# Fitting a minibinder to a DUF1801 domain-containing protein

How does a small helical protein cover a surface where oily and charged groups lie side by side? That was the problem at this site on a DUF1801 domain-containing protein from Alphaproteobacteria. Leucine, methionine and aromatic rings invited burial, while the arginines, aspartates and serines around them needed partners for any water they lost.

The target sequence: MEARELIFATAAVTPGVGPLAETLKWGEPAYLTMASRSGSTVRLGRVGDDPRGAVLFNCRTTLVGSFRAHFADALAFAGNRAILLDGSAPLPTSALSLCLRMALTYHRRDGRAGRARPGADAPGS

The starting binder, 67 residues long: SNEEALVAEGEAFLRRNAGLRPLTLWLRLRREMRRRFPRMSARRFRQAMMNALARHFAEEDRRAARQ

Backbone model:
Amino acid sequence: MEARELIFATAAVTPGVGPLAETLKWGEPAYLTMASRSGSTVRLGRVGDDPRGAVLFNCRTTLVGSFRAHFADALAFAGNRAILLDGSAPLPTSALSLCLRMALTYHRRDGRAGRARPGADAPGS
Amino acid sequence: SNEEALVAEGEAFLRRNAGLRPLTLWLRLRREMRRRFPRMSARRFRQAMMNALARHFAEEDRRAARQ
């Protein structure tokens, strides 16, 4: 599975994220939660001259610091904004999907406008 | 095993707190499970926590996919 496909698949199954807008910034794709405004922007690109691809996150968030603290055995990182991808290996789908969920819901409020499951009675149950 | 217990207790904790966003769920899960399993090695702890989160979100994904 390619990283782009994983971003869309994760967004589709994560409550409250809604459709992603895909746009180019400096020739690299960016994925925004324009309709829901639930998440921080995720990008695909590279870091400097590193030949590996990268999933890029907003460096002003706590995301990559948190990811590094808990996925150091499963993911490679660069600086305060990047998960590095080895194009010759399968994606680390489980760890990467968890990271994407955190980014795509980063700006949601906790406990009030929650991700009520479909079919739940009232929001906030 | 302690790992299996953490996964089970972690899933229960996550279900009780399902209204929270994933990053908050993870941070609170880590704090609570470290308190309950203080002697588990860091490597085993991280793996068991990842398993609990993965199982929790896989269940949510299955519900979302059917709607």

Every structure and every shift in binding came from computation, with nothing measured. In the starting model, the binder met the target through its second and third helices and the loop leading into the second. Each variant was built on the running best and compared with it.

## R21V and L25E

The first variant, R21V with L25E, came out far behind in the prediction. The binder's loop residue R21 had formed a salt bridge with target D110 and a hydrogen bond to the backbone of target Y106, while L25, in the binder's second helix, had no lasting contact. Valine's side chain can make neither bond, a plausible cause, although the variant could not be placed reliably and L25E may have contributed.

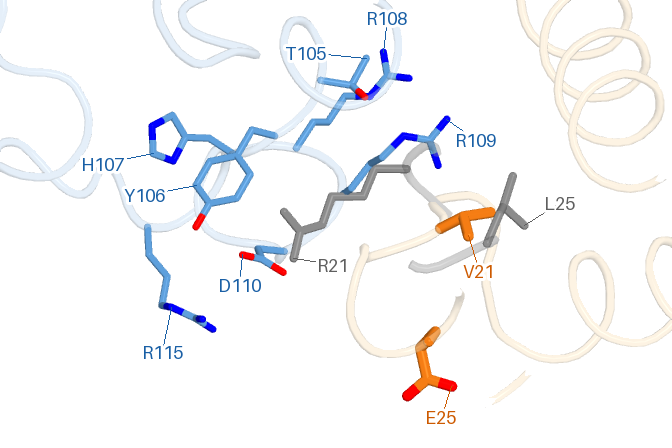
R21V and L25E near target Y106 and D110, with old side chains gray, new ones orange and target residues blue. Here and below, any dashes link polar atoms that lie close in one sampled model; the text counts only contacts that most of the models share.

## R21D and W26K

Pairing R21D with W26K was predicted to impair binding severely. Binder W26, in the second helix, had rested against target S66, H70 and M102. No dependable arrangement emerged, but aspartate at position 21 would presumably repel target D110, which arginine had attracted.

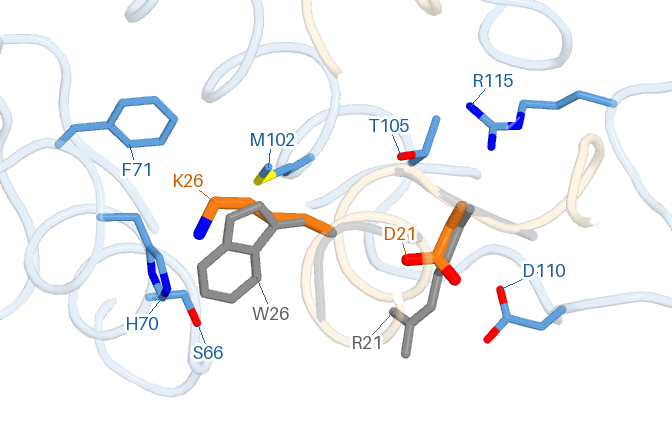
W26K and R21D laid onto the earlier pose, with target H70, M102 and D110.

## D61P and Q67I

D61P with Q67I left predicted binding about level. In the binder's third helix, proline gave up the salt bridge to target R101 and only grazed target V13, while the terminal residue made no steady contact in either form. Binder E60 now paired with that arginine, which may have compensated. The start remained the running best.

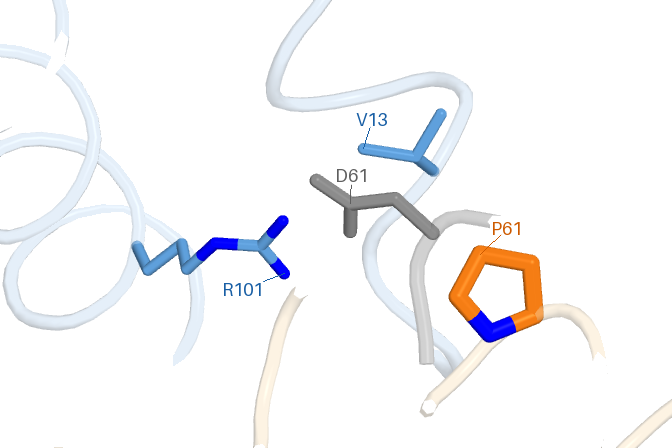
D61P beside target V13 and R101.

## R21M and R46G

With R21M and R46G, the design fell far behind in the prediction. Methionine lay against target T105, R108 and R109 but had no charge to offer target D110, and glycine removed the third helix's salt bridge to target D73. The binder shifted, and its G19, L20 and T24 lost interactions with the target loop. Either change could have been responsible.

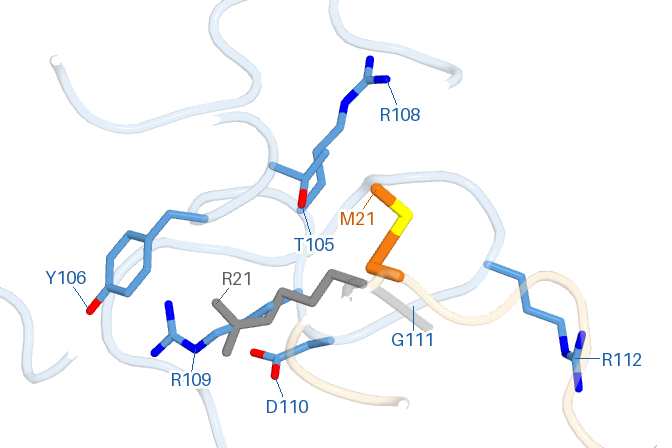
R21M among target T105, R108, R109 and D110.

## L20K and R21V

L20K and R21V together were predicted to impair binding greatly. Both original loop residues had leaned on target D110, and the variant found no convincing placement. A positive charge one position along apparently could not stand in for the arginine.

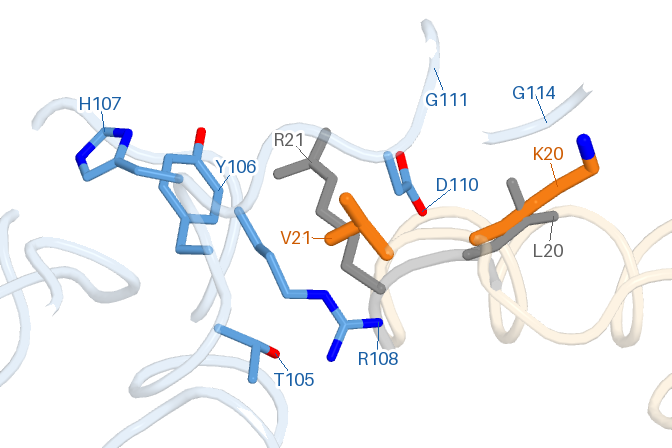
R21V and L20K with target Y106, D110 and G111.

## F57K

A single change, F57K, put the design far behind in the prediction. This third-helix phenylalanine had covered target L98 and R101. The new geometry was uncertain, but the likely trouble was twofold: lysine removed a broad nonpolar surface and brought a positive charge toward an arginine.

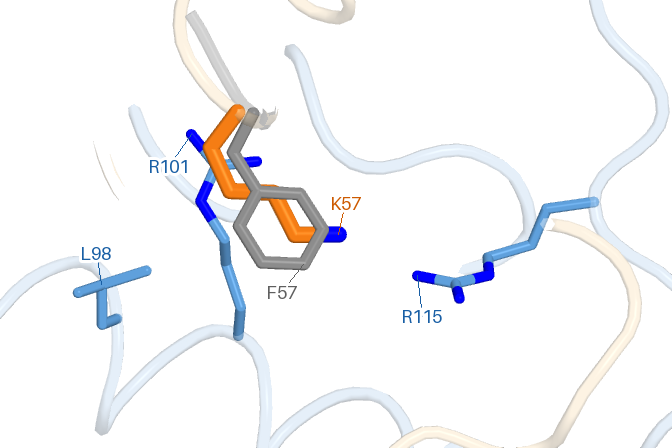
F57K laid onto the earlier pose, near target L98 and R101.

## R30F and A54L

R30F with A54L came out ahead in the prediction and became the running best. In the binder's second helix, phenylalanine stayed against target H70 without arginine's hydrogen bond. In the third, leucine reached target S94 and L98, where alanine had made no steady contact. Added nonpolar burial may have helped, but the binder also shifted, and neither change could be credited alone.

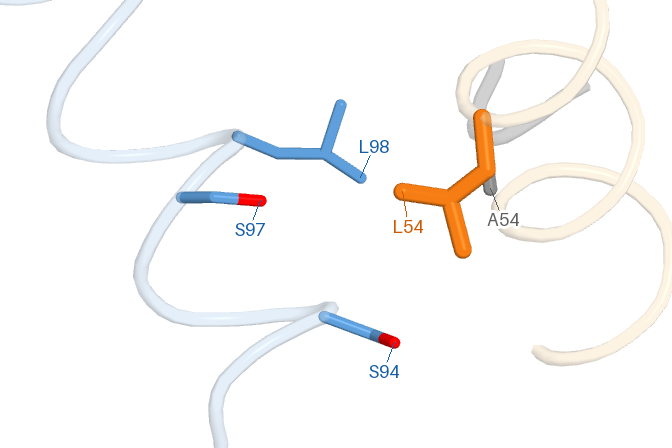
A54L facing target S94, S97 and L98.

## L54E

Changing that leucine, L54E, was predicted to impair binding. Glutamate hydrogen-bonded to target S94 but no longer covered target L98, and binder W26 lost touch with target S66. One hydrogen bond probably did not repay the cost of holding a charge beside a hydrophobic patch.

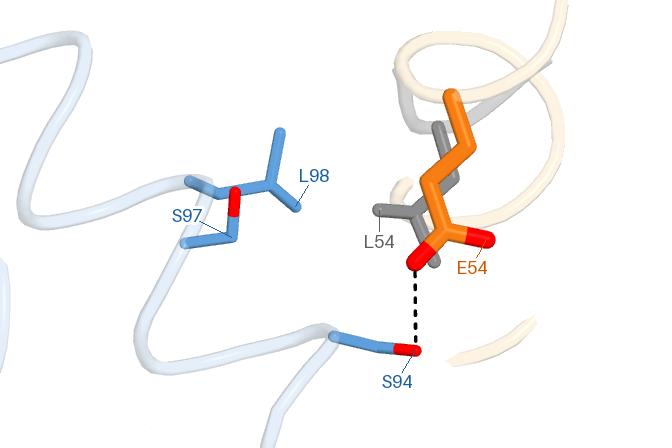
L54E with target S94, S97 and L98.

## T24N and F57E

The variant carrying T24N and F57E finished far behind in the prediction. Binder T24 had hydrogen-bonded to target D110, and binder F57 had lain over target L98 and R101. No trustworthy complex resulted. Glutamate might seem a natural partner for that arginine, but it would cover the leucine poorly; the share owed to T24N stayed unknown.

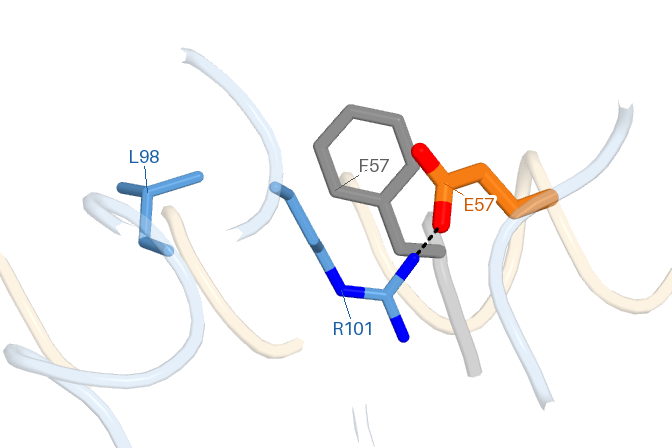
F57E next to target L98 and R101.

## W26A and R46K

W26A and R46K were predicted to improve binding, and both passed into the running best. Tryptophan had spanned target S66, H70, F71 and M102, whereas alanine just brushed the last. At binder position 46, a salt bridge to target D73 gave way to a hydrogen bond with the backbone of target A69. The binder shifted, and its T24 let go of target D110. These contacts did not explain the gain, though removing bulk may have let the helices settle better.

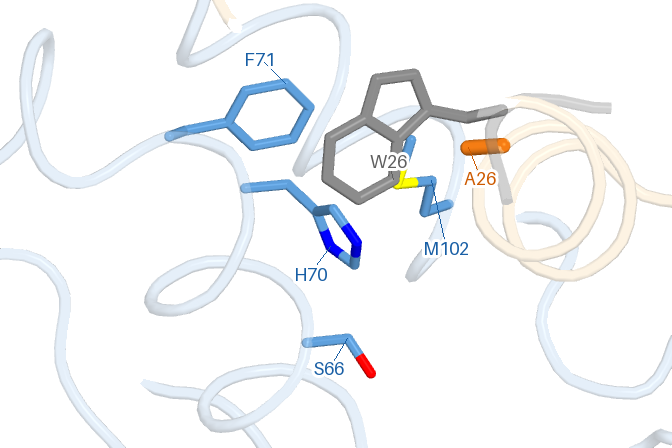
W26A with target S66, H70, F71 and M102.

## R28W

R28W made no appreciable difference to predicted binding and was not kept. Arginine at this second-helix position had no regular partner, while tryptophan touched target R117, and binder T24 regained target D110. Extra contacts, then, did not guarantee a better prediction.

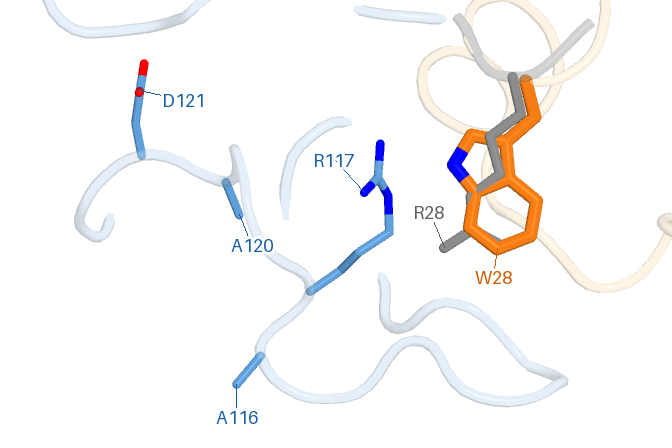
R28W near target R117 and D121.

## R21I and F57Q

Combining R21I with F57Q sent the design far behind in the prediction. Isoleucine could not keep the salt bridge to target D110, and glutamine offered target L98 a polar amide in place of a ring. With both parts of the interface altered and no reliable model, the effects could not be separated.

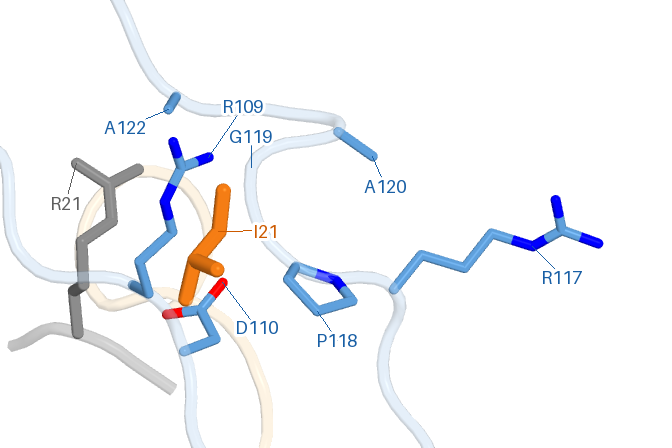
R21I laid onto the earlier pose, with target R109, D110 and R117.

## M50D and D61T

M50D with D61T was predicted to impair binding heavily. In the third helix, binder M50 had nestled against target F71 and A95, and binder D61 had paired with target R101. The variant's position was unresolved. Since an earlier variant had tolerated losing that pairing, a charge in methionine's oily niche was the likelier cause.

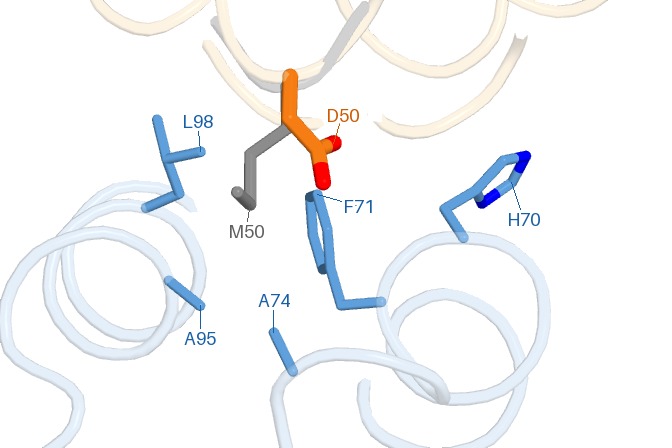
M50D laid onto the earlier pose, among target F71, A95 and L98.

## F30L and F57D

The prediction placed F30L with F57D far behind. The binder lost the rings that had met target H70 and target L98 and R101, and no credible fit remained. Leucine at least stayed nonpolar, so suspicion fell on the aspartate, in keeping with the other replacements of binder F57.

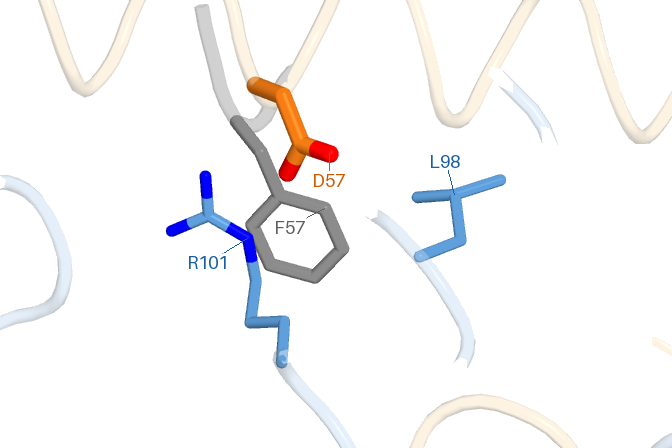
F57D laid onto the earlier pose, beside target L98 and R101.

## R16W

R16W came out about even in the prediction, leaving the running best unchanged. From the binder's first helix, arginine had skimmed target A113 and G114, whereas tryptophan lay against target R115, D121 and A122. This stretch near the target's end may be too flexible to reward packing.

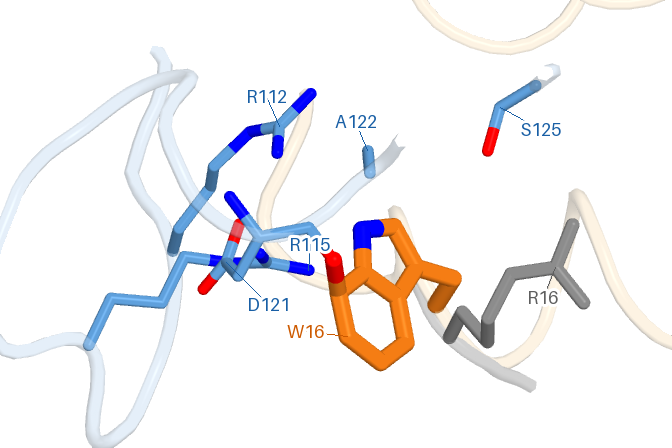
R16W with target R115, D121 and A122.

## P22N and L54W

Together, P22N and L54W were predicted to impair binding sharply. Proline, at the start of the binder's second helix, had fitted against target R101, M102 and T105; asparagine made only a hydrogen bond to the threonine. Tryptophan bonded to target S94 and covered target S97 and L98. The binder moved, and its loop lost backbone hydrogen bonds to target D110 and G111. Lost rigidity or added bulk could have displaced it.

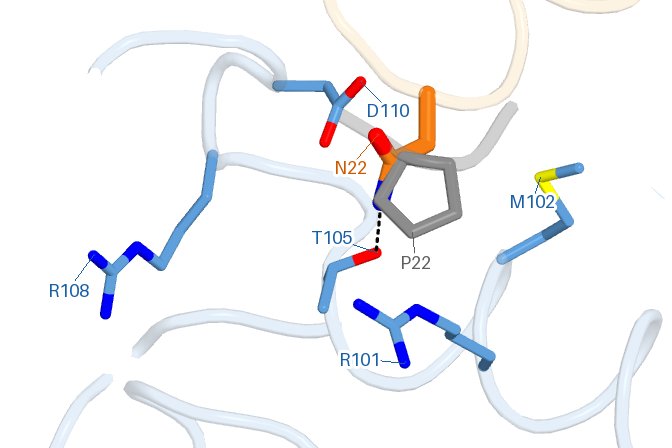
P22N against target R101, M102 and T105.

## P22L and L23M

P22L with L23M landed far behind in the prediction. The new leucine lost proline's contact with target T105, methionine traded target Y106 for target L63, and binder R21 lost its salt bridge. Both replacements were nonpolar, suggesting that shape mattered here as well as hydrophobicity.

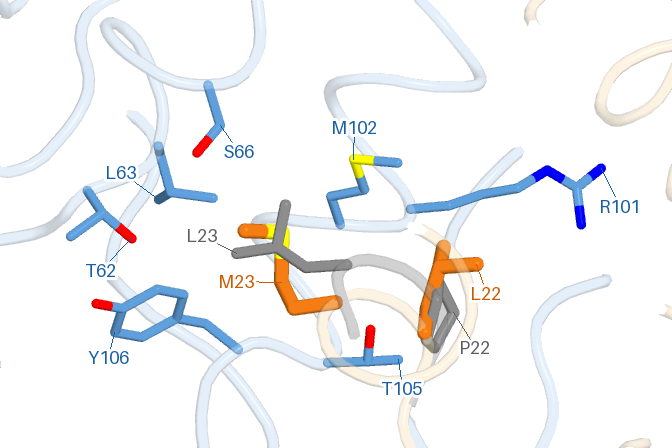
L23M and P22L with target L63, M102, T105 and Y106.

## L27D

L27D came out ahead in the prediction and joined the running best. Leucine, in the second helix, had hardly reached target S66 and H70, but aspartate hydrogen-bonded to both, and binder A26 settled against target M102. The carboxylate probably suited this spot because two polar partners lay within reach.

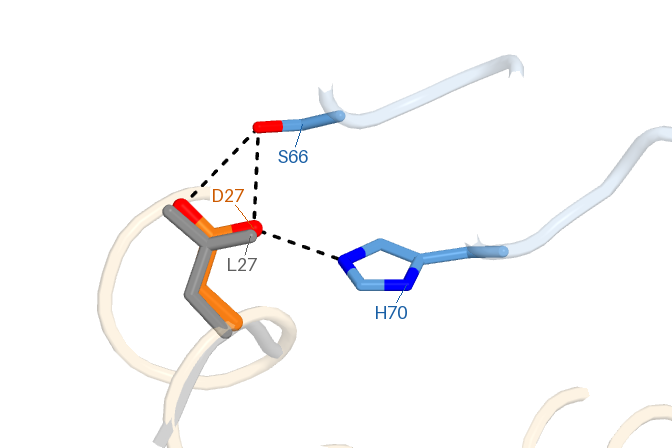
L27D facing target S66 and H70.

## L54A

L54A left predicted binding essentially unchanged, and leucine was retained. Alanine kept only faint contact with target S94 and L98, so leucine's packing there seemed dispensable. That hinted that R30F had mattered more in the earlier pair, although the binder had since changed elsewhere.

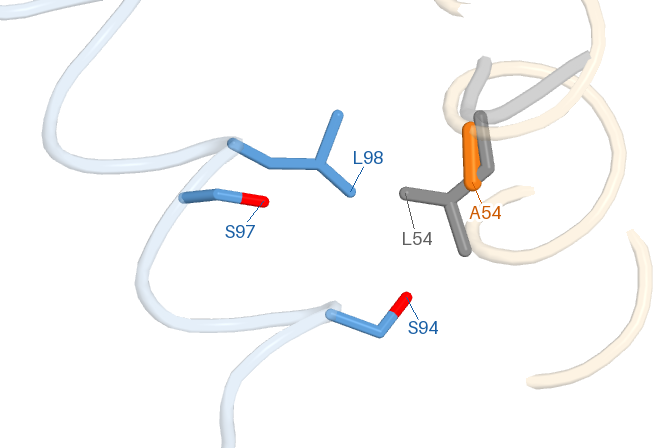
L54A near target S94, S97 and L98.

## The design with W26A, L27D, R30F, R46K and A54L

The overall best carried these five changes and came out far ahead of the start in the prediction, with a confidently modelled interface.

Its sequence: SNEEALVAEGEAFLRRNAGLRPLTLADRLFREMRRRFPRMSARRFKQAMMNALLRHFAEEDRRAARQ

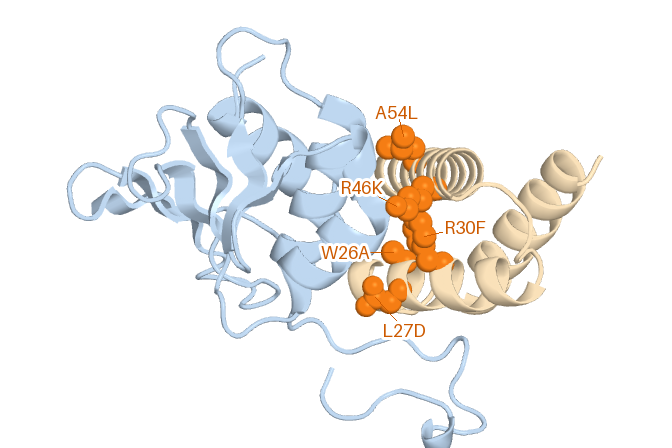
The whole final complex, with the target pale blue, the binder pale orange and side chains that differ from the start as orange spheres.

So what did this target want? The predictions favored an arginine at binder position 21, reaching target D110 and Y106, followed by proline and leucine fitted around target M102, although these were only ever changed in pairs. In the binder's third helix, they favored phenylalanine at 57 over target L98 and R101 and, less certainly, methionine at 50 against target F71 and A95. Facing target S66 and H70, they favored aspartate at binder position 27, in a design with a small residue at 26 and an aromatic one at 30.

Binder positions 16, 28 and 61 were more forgiving, and 54 accepted leucine or alanine. The predictions argued against disturbing the binder's 21–23 segment, and against putting charge at 50, 54 or 57, where it would face the target's hydrophobic patch.